The binder covers a patch of a cyanovirin-N-like protein from Dothideomycetes where strands, loops and a short helix bring hydrophobic side chains close to polar and acidic ones.

Target sequence: MSFSKSSHTIALSSDSFLSAKCRTCGGEWQDSSVRLNDFLGNEDGAFQLGDRDFSLTAKDAAIEQTEDCCVLKACLRKRDGSWQEASVELDAFISNQDGELCL

Starting binder, a helical minibinder of 65 residues: SKTPMQQYLELYNLAKKLGISSRTRRRIFREVVEVLLKFGKRGPRLFRRAIRRARREVERVAAQQ

A model of the two together, with the target as the first chain:
């Protein structure tokens, strides 16, 4: 299940910690977080799922939420030293499993 | 059973263990990631096909090293 449809108070802190209040199977709300640096990296200015530590070469990282989407945006440093705006849809690979954010 | 994300990460990590560069991994896995982002909830057949193609490419590139 896409986490953003069953979660609220979605926030990004310390440039890489995604947190939310996630709905449990029992209908309660549970605080949960996941460290995006554990599975997102920066490959030449683009997010790369499966790499690590994107935030070390990023600036202006933020969550942009729309109706059914939760998008991570940031400026990522390229190999040539320039900065590139990048985005990745977090709902595609993060789910809410009984109140816990999971890959 | 393994989720699409778990299958992706296992193959991606295998490619890292085999010494395939990050730039080459991005090329190899571009289709898989596109399928995950676009159809991951609704396209298990498309996902499995993309994974099979990526695995073959991982094996081919690793053999060339």
């Amino acid at each position: 299940m896409s986490f953003s449809k069953s979660s609220h108070t979605i926030a990004l802190s310390s440039d890489s910690f995604l947190s939310a209040k996630c709905r449990t199977c029992g209908g309660e709300w549970q605080d949960s977080s996941v460290r995006l640096n554990d599975f997102l990296g920066n490959e030449d200015g683009a997010f790369q799922l499966g790499d690590r530590d994107f935030s070390l070469t990023a600036k202006d990282a933020a969550i942009e939420q729309t109706e059914d989407c939760c998008v991570l945006k940031a400026c990522l440093r390229k190999r040539d030293g320039s900065w590139q705006e990048a985005s990745v849809e977090l709902d595609a690979f993060i789910s809410n499993q009984d109140g816990e954010l999971c890959l | 059973s393994k989720t699409p994300m778990q299958q992706y990460l296992e193959l991606y990590n295998l490619a890292k263990k085999l010494g395939i560069s990050s730039r080459t991994r991005r090329r190899i896995f571009r289709e898989v990631v596109e399928v995950l982002l676009k159809f991951g909830k609704r396209g298990p057949r498309l996902f499995r096909r993309a994974i099979r193609r990526a695995r073959r490419e991982v094996e081919r590139v690793a053999a060339q090293q």

All structures and binding outcomes here come from computation, not experiment. Each design mutates the current lead, initially the starting binder. Mutated residues belong to the binder, and the residues they contact belong to the target.

Q: In helix 2, Leu36 grazes Ala92. For predicted binding, is p.Leu36Gln an improvement or a regression?

A: A regression. The binder adopts a different pose, with glutamine lying against Leu49 and hydrogen-bonding to its backbone. A polar amide may suit the original hydrophobic surroundings poorly.

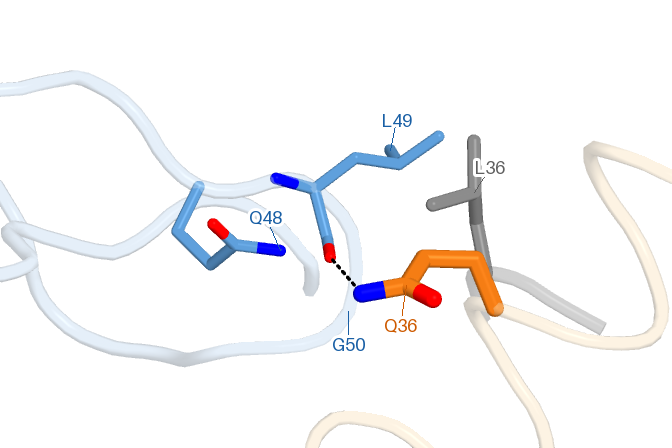
p.Leu36Gln near target Gln48, Leu49 and Gly50, with the old side chain gray, the new one orange and target residues blue. Here and below, any dashes link polar atoms that lie close in one sampled model; some don't hold up in repeat predictions, and the text doesn't count them.

Q: Tyr8, in helix 1, rests on Leu49 and hydrogen-bonds to its backbone and to Gln48. Arg26, in helix 2, leans on Glu43 and hydrogen-bonds to Gln48 and the Phe47 backbone. Can p.Tyr8Leu + p.Arg26Lys out-bind the current lead?

A: No, it is predicted to fall far short, with no reliable placement. Leucine lacks the hydroxyl and lysine the branched guanidinium group, so either could cost hydrogen bonds.

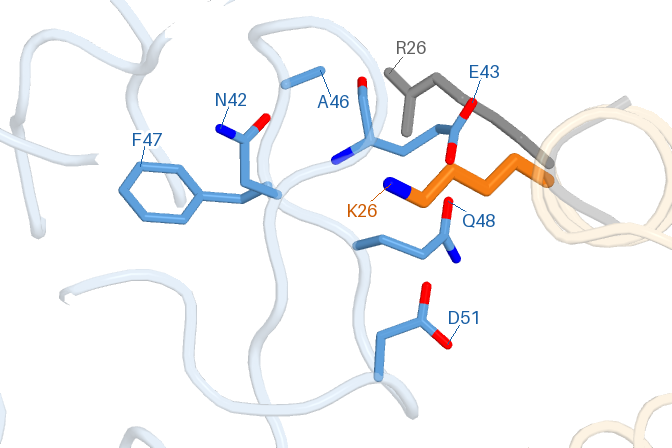
p.Arg26Lys near target Glu43, Phe47 and Gln48.

Q: Tyr12, in helix 1, lies across Gln48, Gly50 and Asp51, hydrogen-bonding to the last. Judge p.Tyr12Val: does predicted binding drop?

A: Yes, steeply, and no dependable pose emerges. Valine is probably too short to cover the surface under the ring.

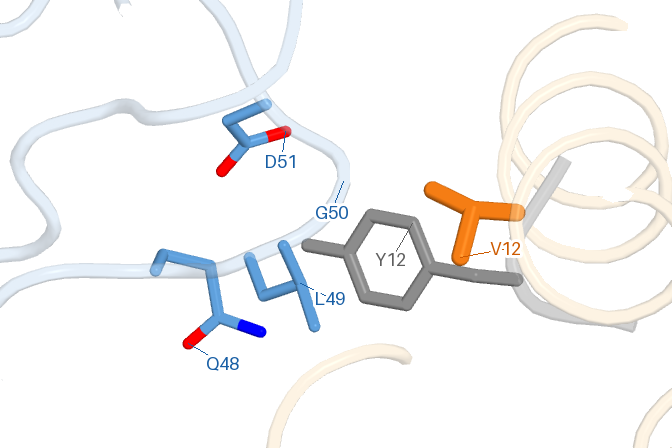
p.Tyr12Val beside target Gln48, Gly50 and Asp51.

Q: Tyr8 engages Gln48 and Leu49, while Leu36 skims Ala92. Does p.Tyr8Asp + p.Leu36Phe impair binding?

A: Yes, modelled binding is severely impaired and the pose is uncertain. Aspartate puts a negative charge by hydrophobic Leu49, and phenylalanine may crowd its site; either could be responsible.

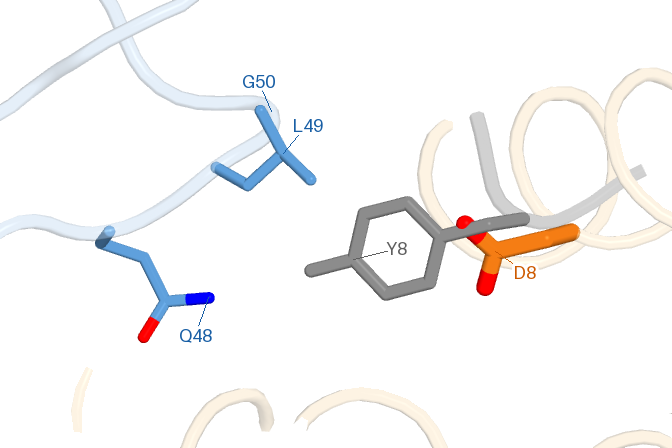
p.Tyr8Asp near target Gln48, Leu49 and Gly50.

Q: Met5, in helix 1, nestles among Leu49, Phe93 and Leu103, and Tyr12 spans Gln48, Gly50 and Asp51. Briefly: p.Met5His + p.Tyr12Arg and binding?

A: The pair is predicted to impair it greatly, leaving no trustworthy pose. Histidine brings polarity into a hydrophobic cluster and arginine removes an aromatic ring, but their effects cannot be separated.

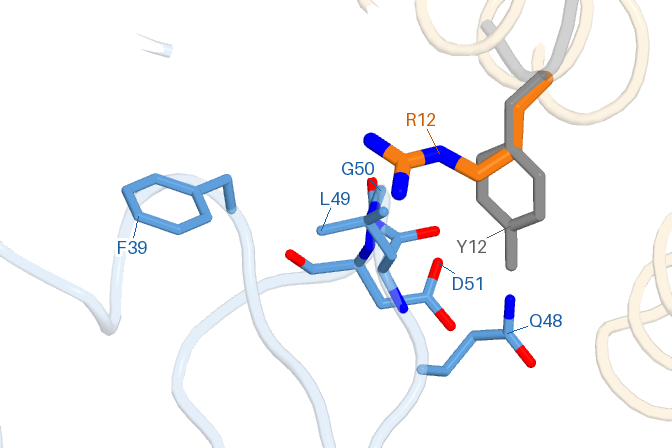
p.Tyr12Arg near target Gln48, Gly50 and Asp51.

Q: Leu18, in helix 1, has no lasting contact with the target. Would you expect p.Leu18Tyr to destabilise the complex?

A: No, the complex is predicted to be stabilised, and this design becomes the current lead. Tyrosine makes no lasting contact either, so the interface does not explain the gain.

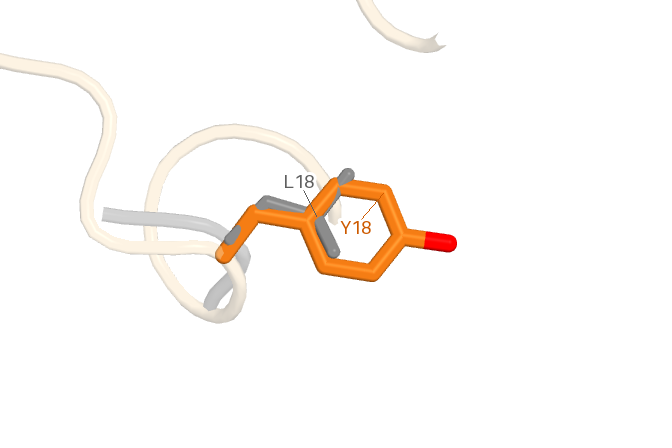
p.Leu18Tyr, with no target residue near enough to draw.

Q: Leu9, in helix 1, brushes Gly50 and Leu103. Does p.Leu9Val advance or set back predicted binding?

A: It is a large setback. Valine makes no consistent contact and the pose shifts: binder Val33 meets target Leu49 and Phe93, while binder Met5 leaves Phe93. Position 9 seems to need more reach.

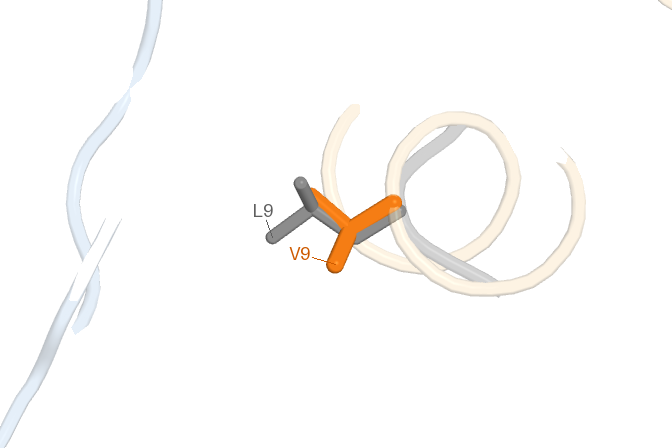
p.Leu9Val, with no target residue close enough to show.

Q: Tyr12 covers Gln48 and Gly50 and hydrogen-bonds to Asp51. Can p.Tyr12His out-bind the current lead?

A: No, it falls short in the prediction. Histidine retains only the Gly50 contact. Its smaller, more polar ring apparently replaces tyrosine only in part, though better than valine does.

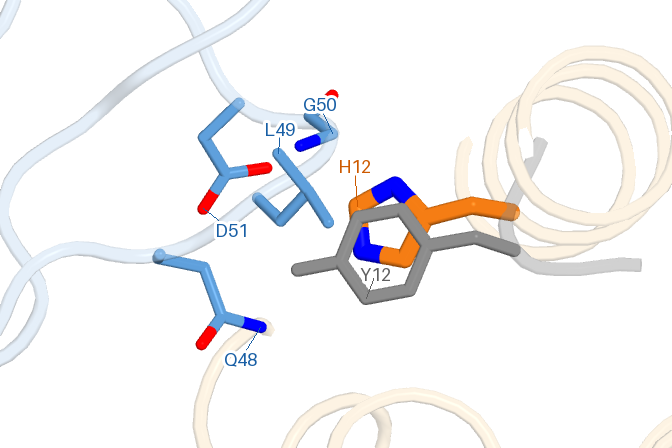
p.Tyr12His beside target Gln48, Gly50 and Asp51.

Q: Met5 sits against Leu49, Phe93 and Leu103, and Val33, in helix 2, just reaches Gln48. Judge p.Met5Phe + p.Val33Ala: does computed binding drop?

A: Yes, sharply. In a shifted pose, phenylalanine contacts Phe47, Gln48, Leu49, Val88 and Phe93, alanine grazes Leu49, and binder Tyr12 hydrogen-bonds to the target's Asp91 backbone. The bulkier ring may displace the helix, although the alanine could also matter.

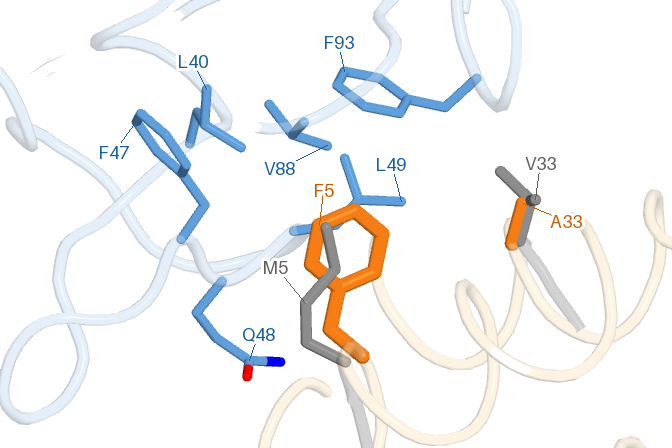
p.Met5Phe + p.Val33Ala near target Phe47, Leu49, Val88 and Phe93.

Q: Arg60, in helix 3, makes no persistent target contact. Does p.Arg60Lys impair binding?

A: No, predicted binding is essentially intact, and the current lead stays. Lysine keeps the charge and likewise stays off the interface, which probably explains the tolerance.

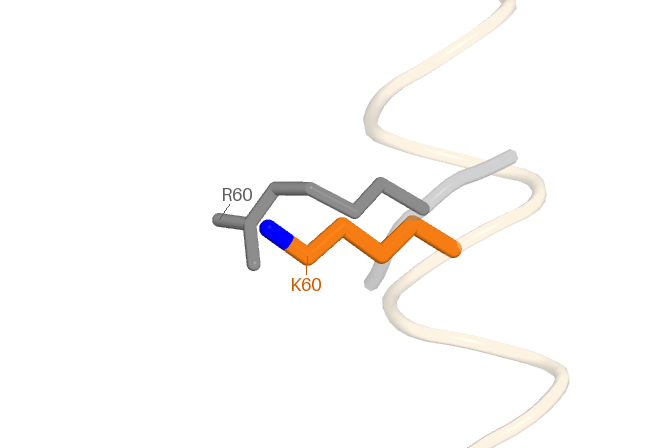
p.Arg60Lys, with no target residue in drawing range.

Q: In the current lead, Leu36 lightly touches Leu49 and Ala92. Briefly: p.Leu36Tyr and binding?

A: Predicted binding suffers badly, and the binder has no reliable placement. Given the glutamine result, this site may disfavor polar groups, and a rigid ring could add crowding.

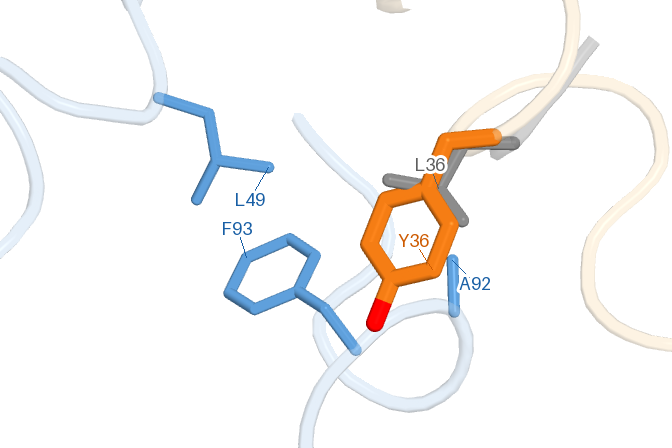
p.Leu36Tyr near target Leu49, Ala92 and Phe93.

Q: Leu37, in helix 2, rests against Ala92 and Phe93. Would you expect p.Leu37Trp to destabilise the complex?

A: No, predicted stability stays about the same, so the current lead is kept. Tryptophan moves onto Leu49 and Leu103 as the pose shifts, and binder Ser22 and Val33 pick up target Ser2 and Phe93, respectively. The new contacts may simply offset the old.

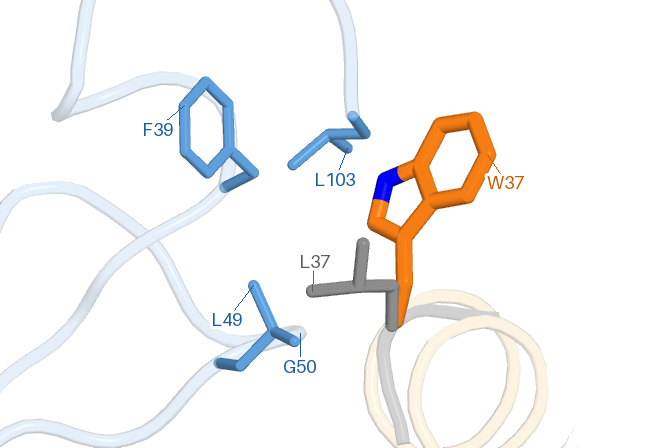
p.Leu37Trp near target Phe39, Leu49 and Leu103.

Q: Starting again from Leu37 against Ala92 and Phe93, is p.Leu37Phe a predicted improvement or regression?

A: A large regression. Phenylalanine contacts Phe39 and Leu103 instead. Bulk alone cannot be the cause, since tryptophan is tolerated, and the contacts leave the difference unexplained.

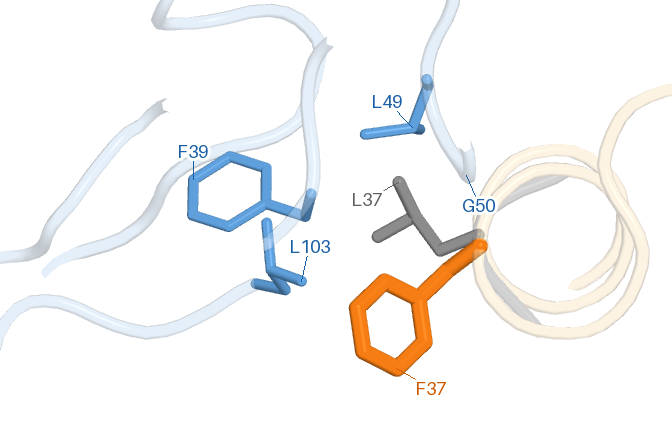
p.Leu37Phe near target Phe39, Leu49 and Leu103.

Q: Leu9 skims Gly50 and Leu103, while Tyr12 lies over Gln48, Gly50 and Asp51, hydrogen-bonding to the aspartate. Can p.Leu9Phe + p.Tyr12Phe out-bind the current lead?

A: Yes, it is predicted to, and it becomes the current lead, retaining p.Leu18Tyr. Phe9 fits against Phe39, Leu49, Gly50 and Leu103, and Phe12 covers the same residues as tyrosine without the hydrogen bond. The pose shifts, bringing binder Leu36 onto target Ala92 and Phe93 and binder Lys41 onto Phe93, while binder Met5 leaves Leu49. Fuller hydrophobic packing plausibly helps, but neither mutation is tested alone.

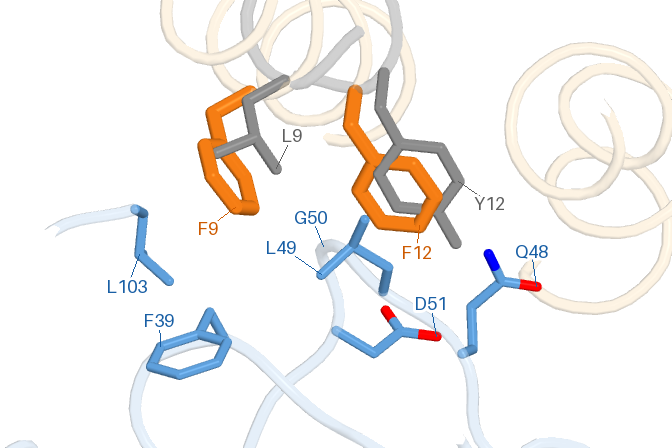
p.Leu9Phe + p.Tyr12Phe with target Phe39, Gln48, Leu49, Gly50, Asp51 and Leu103.

Q: Arg25, in helix 2, forms a salt bridge with Asp51. Judge p.Arg25Lys: does predicted binding drop?

A: Yes, heavily. Lysine hardly reaches Asp51. Binder Met5, Tyr8 and Lys16 gain contacts, but binder Ser22, Leu36 and Lys41 lose their links to target Glu43, Ala92 and the Leu103 backbone, respectively. With the charge unchanged, arginine's length and geometry appear to be what matter.

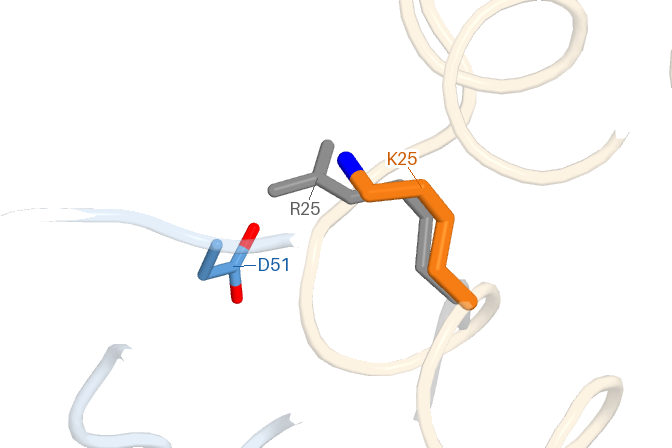
p.Arg25Lys beside target Asp51.

Q: Arg23, in helix 2, sits near the similarly charged Arg79, and Leu36 now rests on Ala92 and Phe93. Does p.Arg23His + p.Leu36Ala impair binding?

A: Yes, modelled binding is much weaker. In a different pose, histidine brushes Met1 and alanine meets Leu49. Lost hydrophobic bulk may outweigh any relief from repulsion, though histidine could itself be harmful.

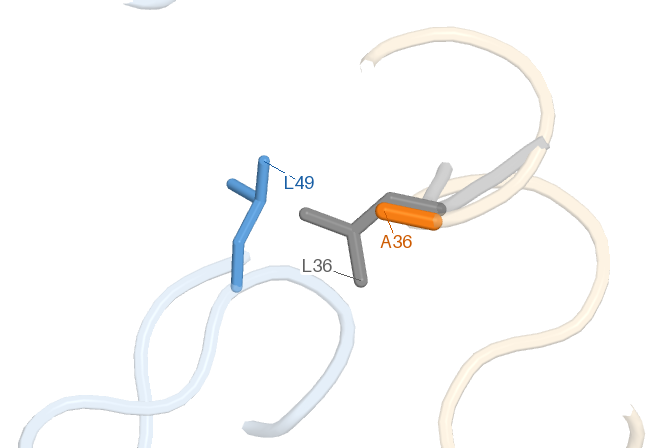
p.Leu36Ala near target Leu49.

Q: Arg23 again neighbors Arg79, and Leu36 contacts Ala92 and Phe93. Briefly: p.Arg23Pro + p.Leu36Ile and binding?

A: Predicted binding falls a long way. Proline grazes Glu43 and Arg79, while isoleucine touches Leu49, Ala92 and Phe93. Binder Leu37 gains target Phe93, but binder Lys41 loses its hydrogen bond to the Leu103 backbone. Proline or the β-branched isoleucine could disturb helix 2.

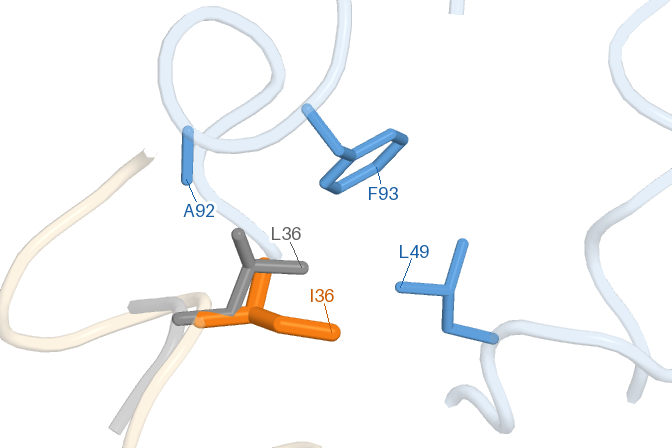
p.Leu36Ile near target Leu49, Ala92 and Phe93.

Q: Val33 lightly contacts Gln48 and Leu49. Lys41, in a loop, lies along Phe93 and Leu103 and hydrogen-bonds to Ser95 and the Leu103 backbone. Would you expect p.Val33Arg + p.Lys41Tyr to destabilise the complex?

A: Yes, it is predicted to be strongly destabilised, with no credible pose. Arginine may crowd Leu49, and tyrosine may be unable to reproduce lysine's hydrogen bonds; the blame cannot be assigned.

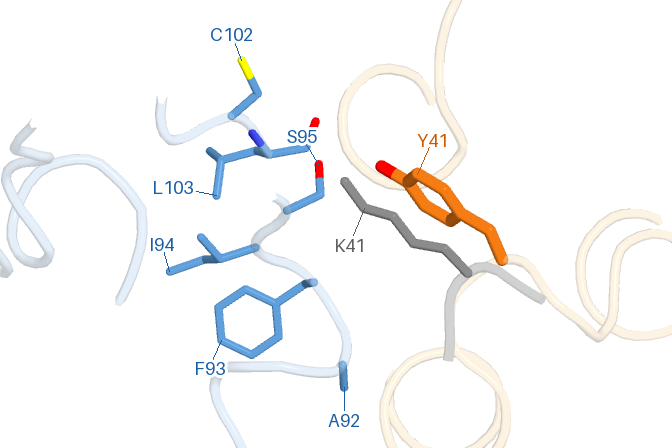
p.Lys41Tyr near target Phe93, Ser95 and Leu103.

The best design overall carries p.Leu9Phe + p.Tyr12Phe + p.Leu18Tyr. It is predicted to bind far better than the starting binder, with a confidently modelled interface.

Final binder: SKTPMQQYFELFNLAKKYGISSRTRRRIFREVVEVLLKFGKRGPRLFRRAIRRARREVERVAAQQ

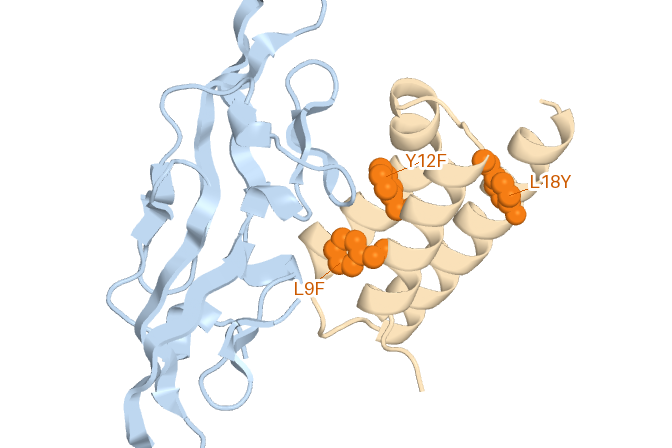
The final complex, with the target pale blue, the binder pale orange and side chains changed from the start as orange spheres.

The predictions favor hydrophobic cover for target Phe39, Leu49, Ala92, Phe93 and Leu103, supplied by binder Met5, Tyr8, Phe9 and Leu36. Binder position 12 suits a six-membered aromatic ring over target Gln48, Gly50 and Asp51, with the hydroxyl dispensable, at least alongside Phe9. Binder Tyr18 is favored for reasons the contacts do not reveal.

Around this core, the predictions favor binder Arg25 paired with target Asp51. The best design also has hydrogen bonds from binder Tyr8 to the target's Leu49 backbone, Ser22 to Glu43, Arg26 to Gln48 and the Phe47 backbone, and Lys41 to Ser95 and the Leu103 backbone, though none is tested in isolation.

On the binder, the predictions argue against valine at 9, valine or histidine at 12, lysine at 25, glutamine or tyrosine at 36, and phenylalanine at 37.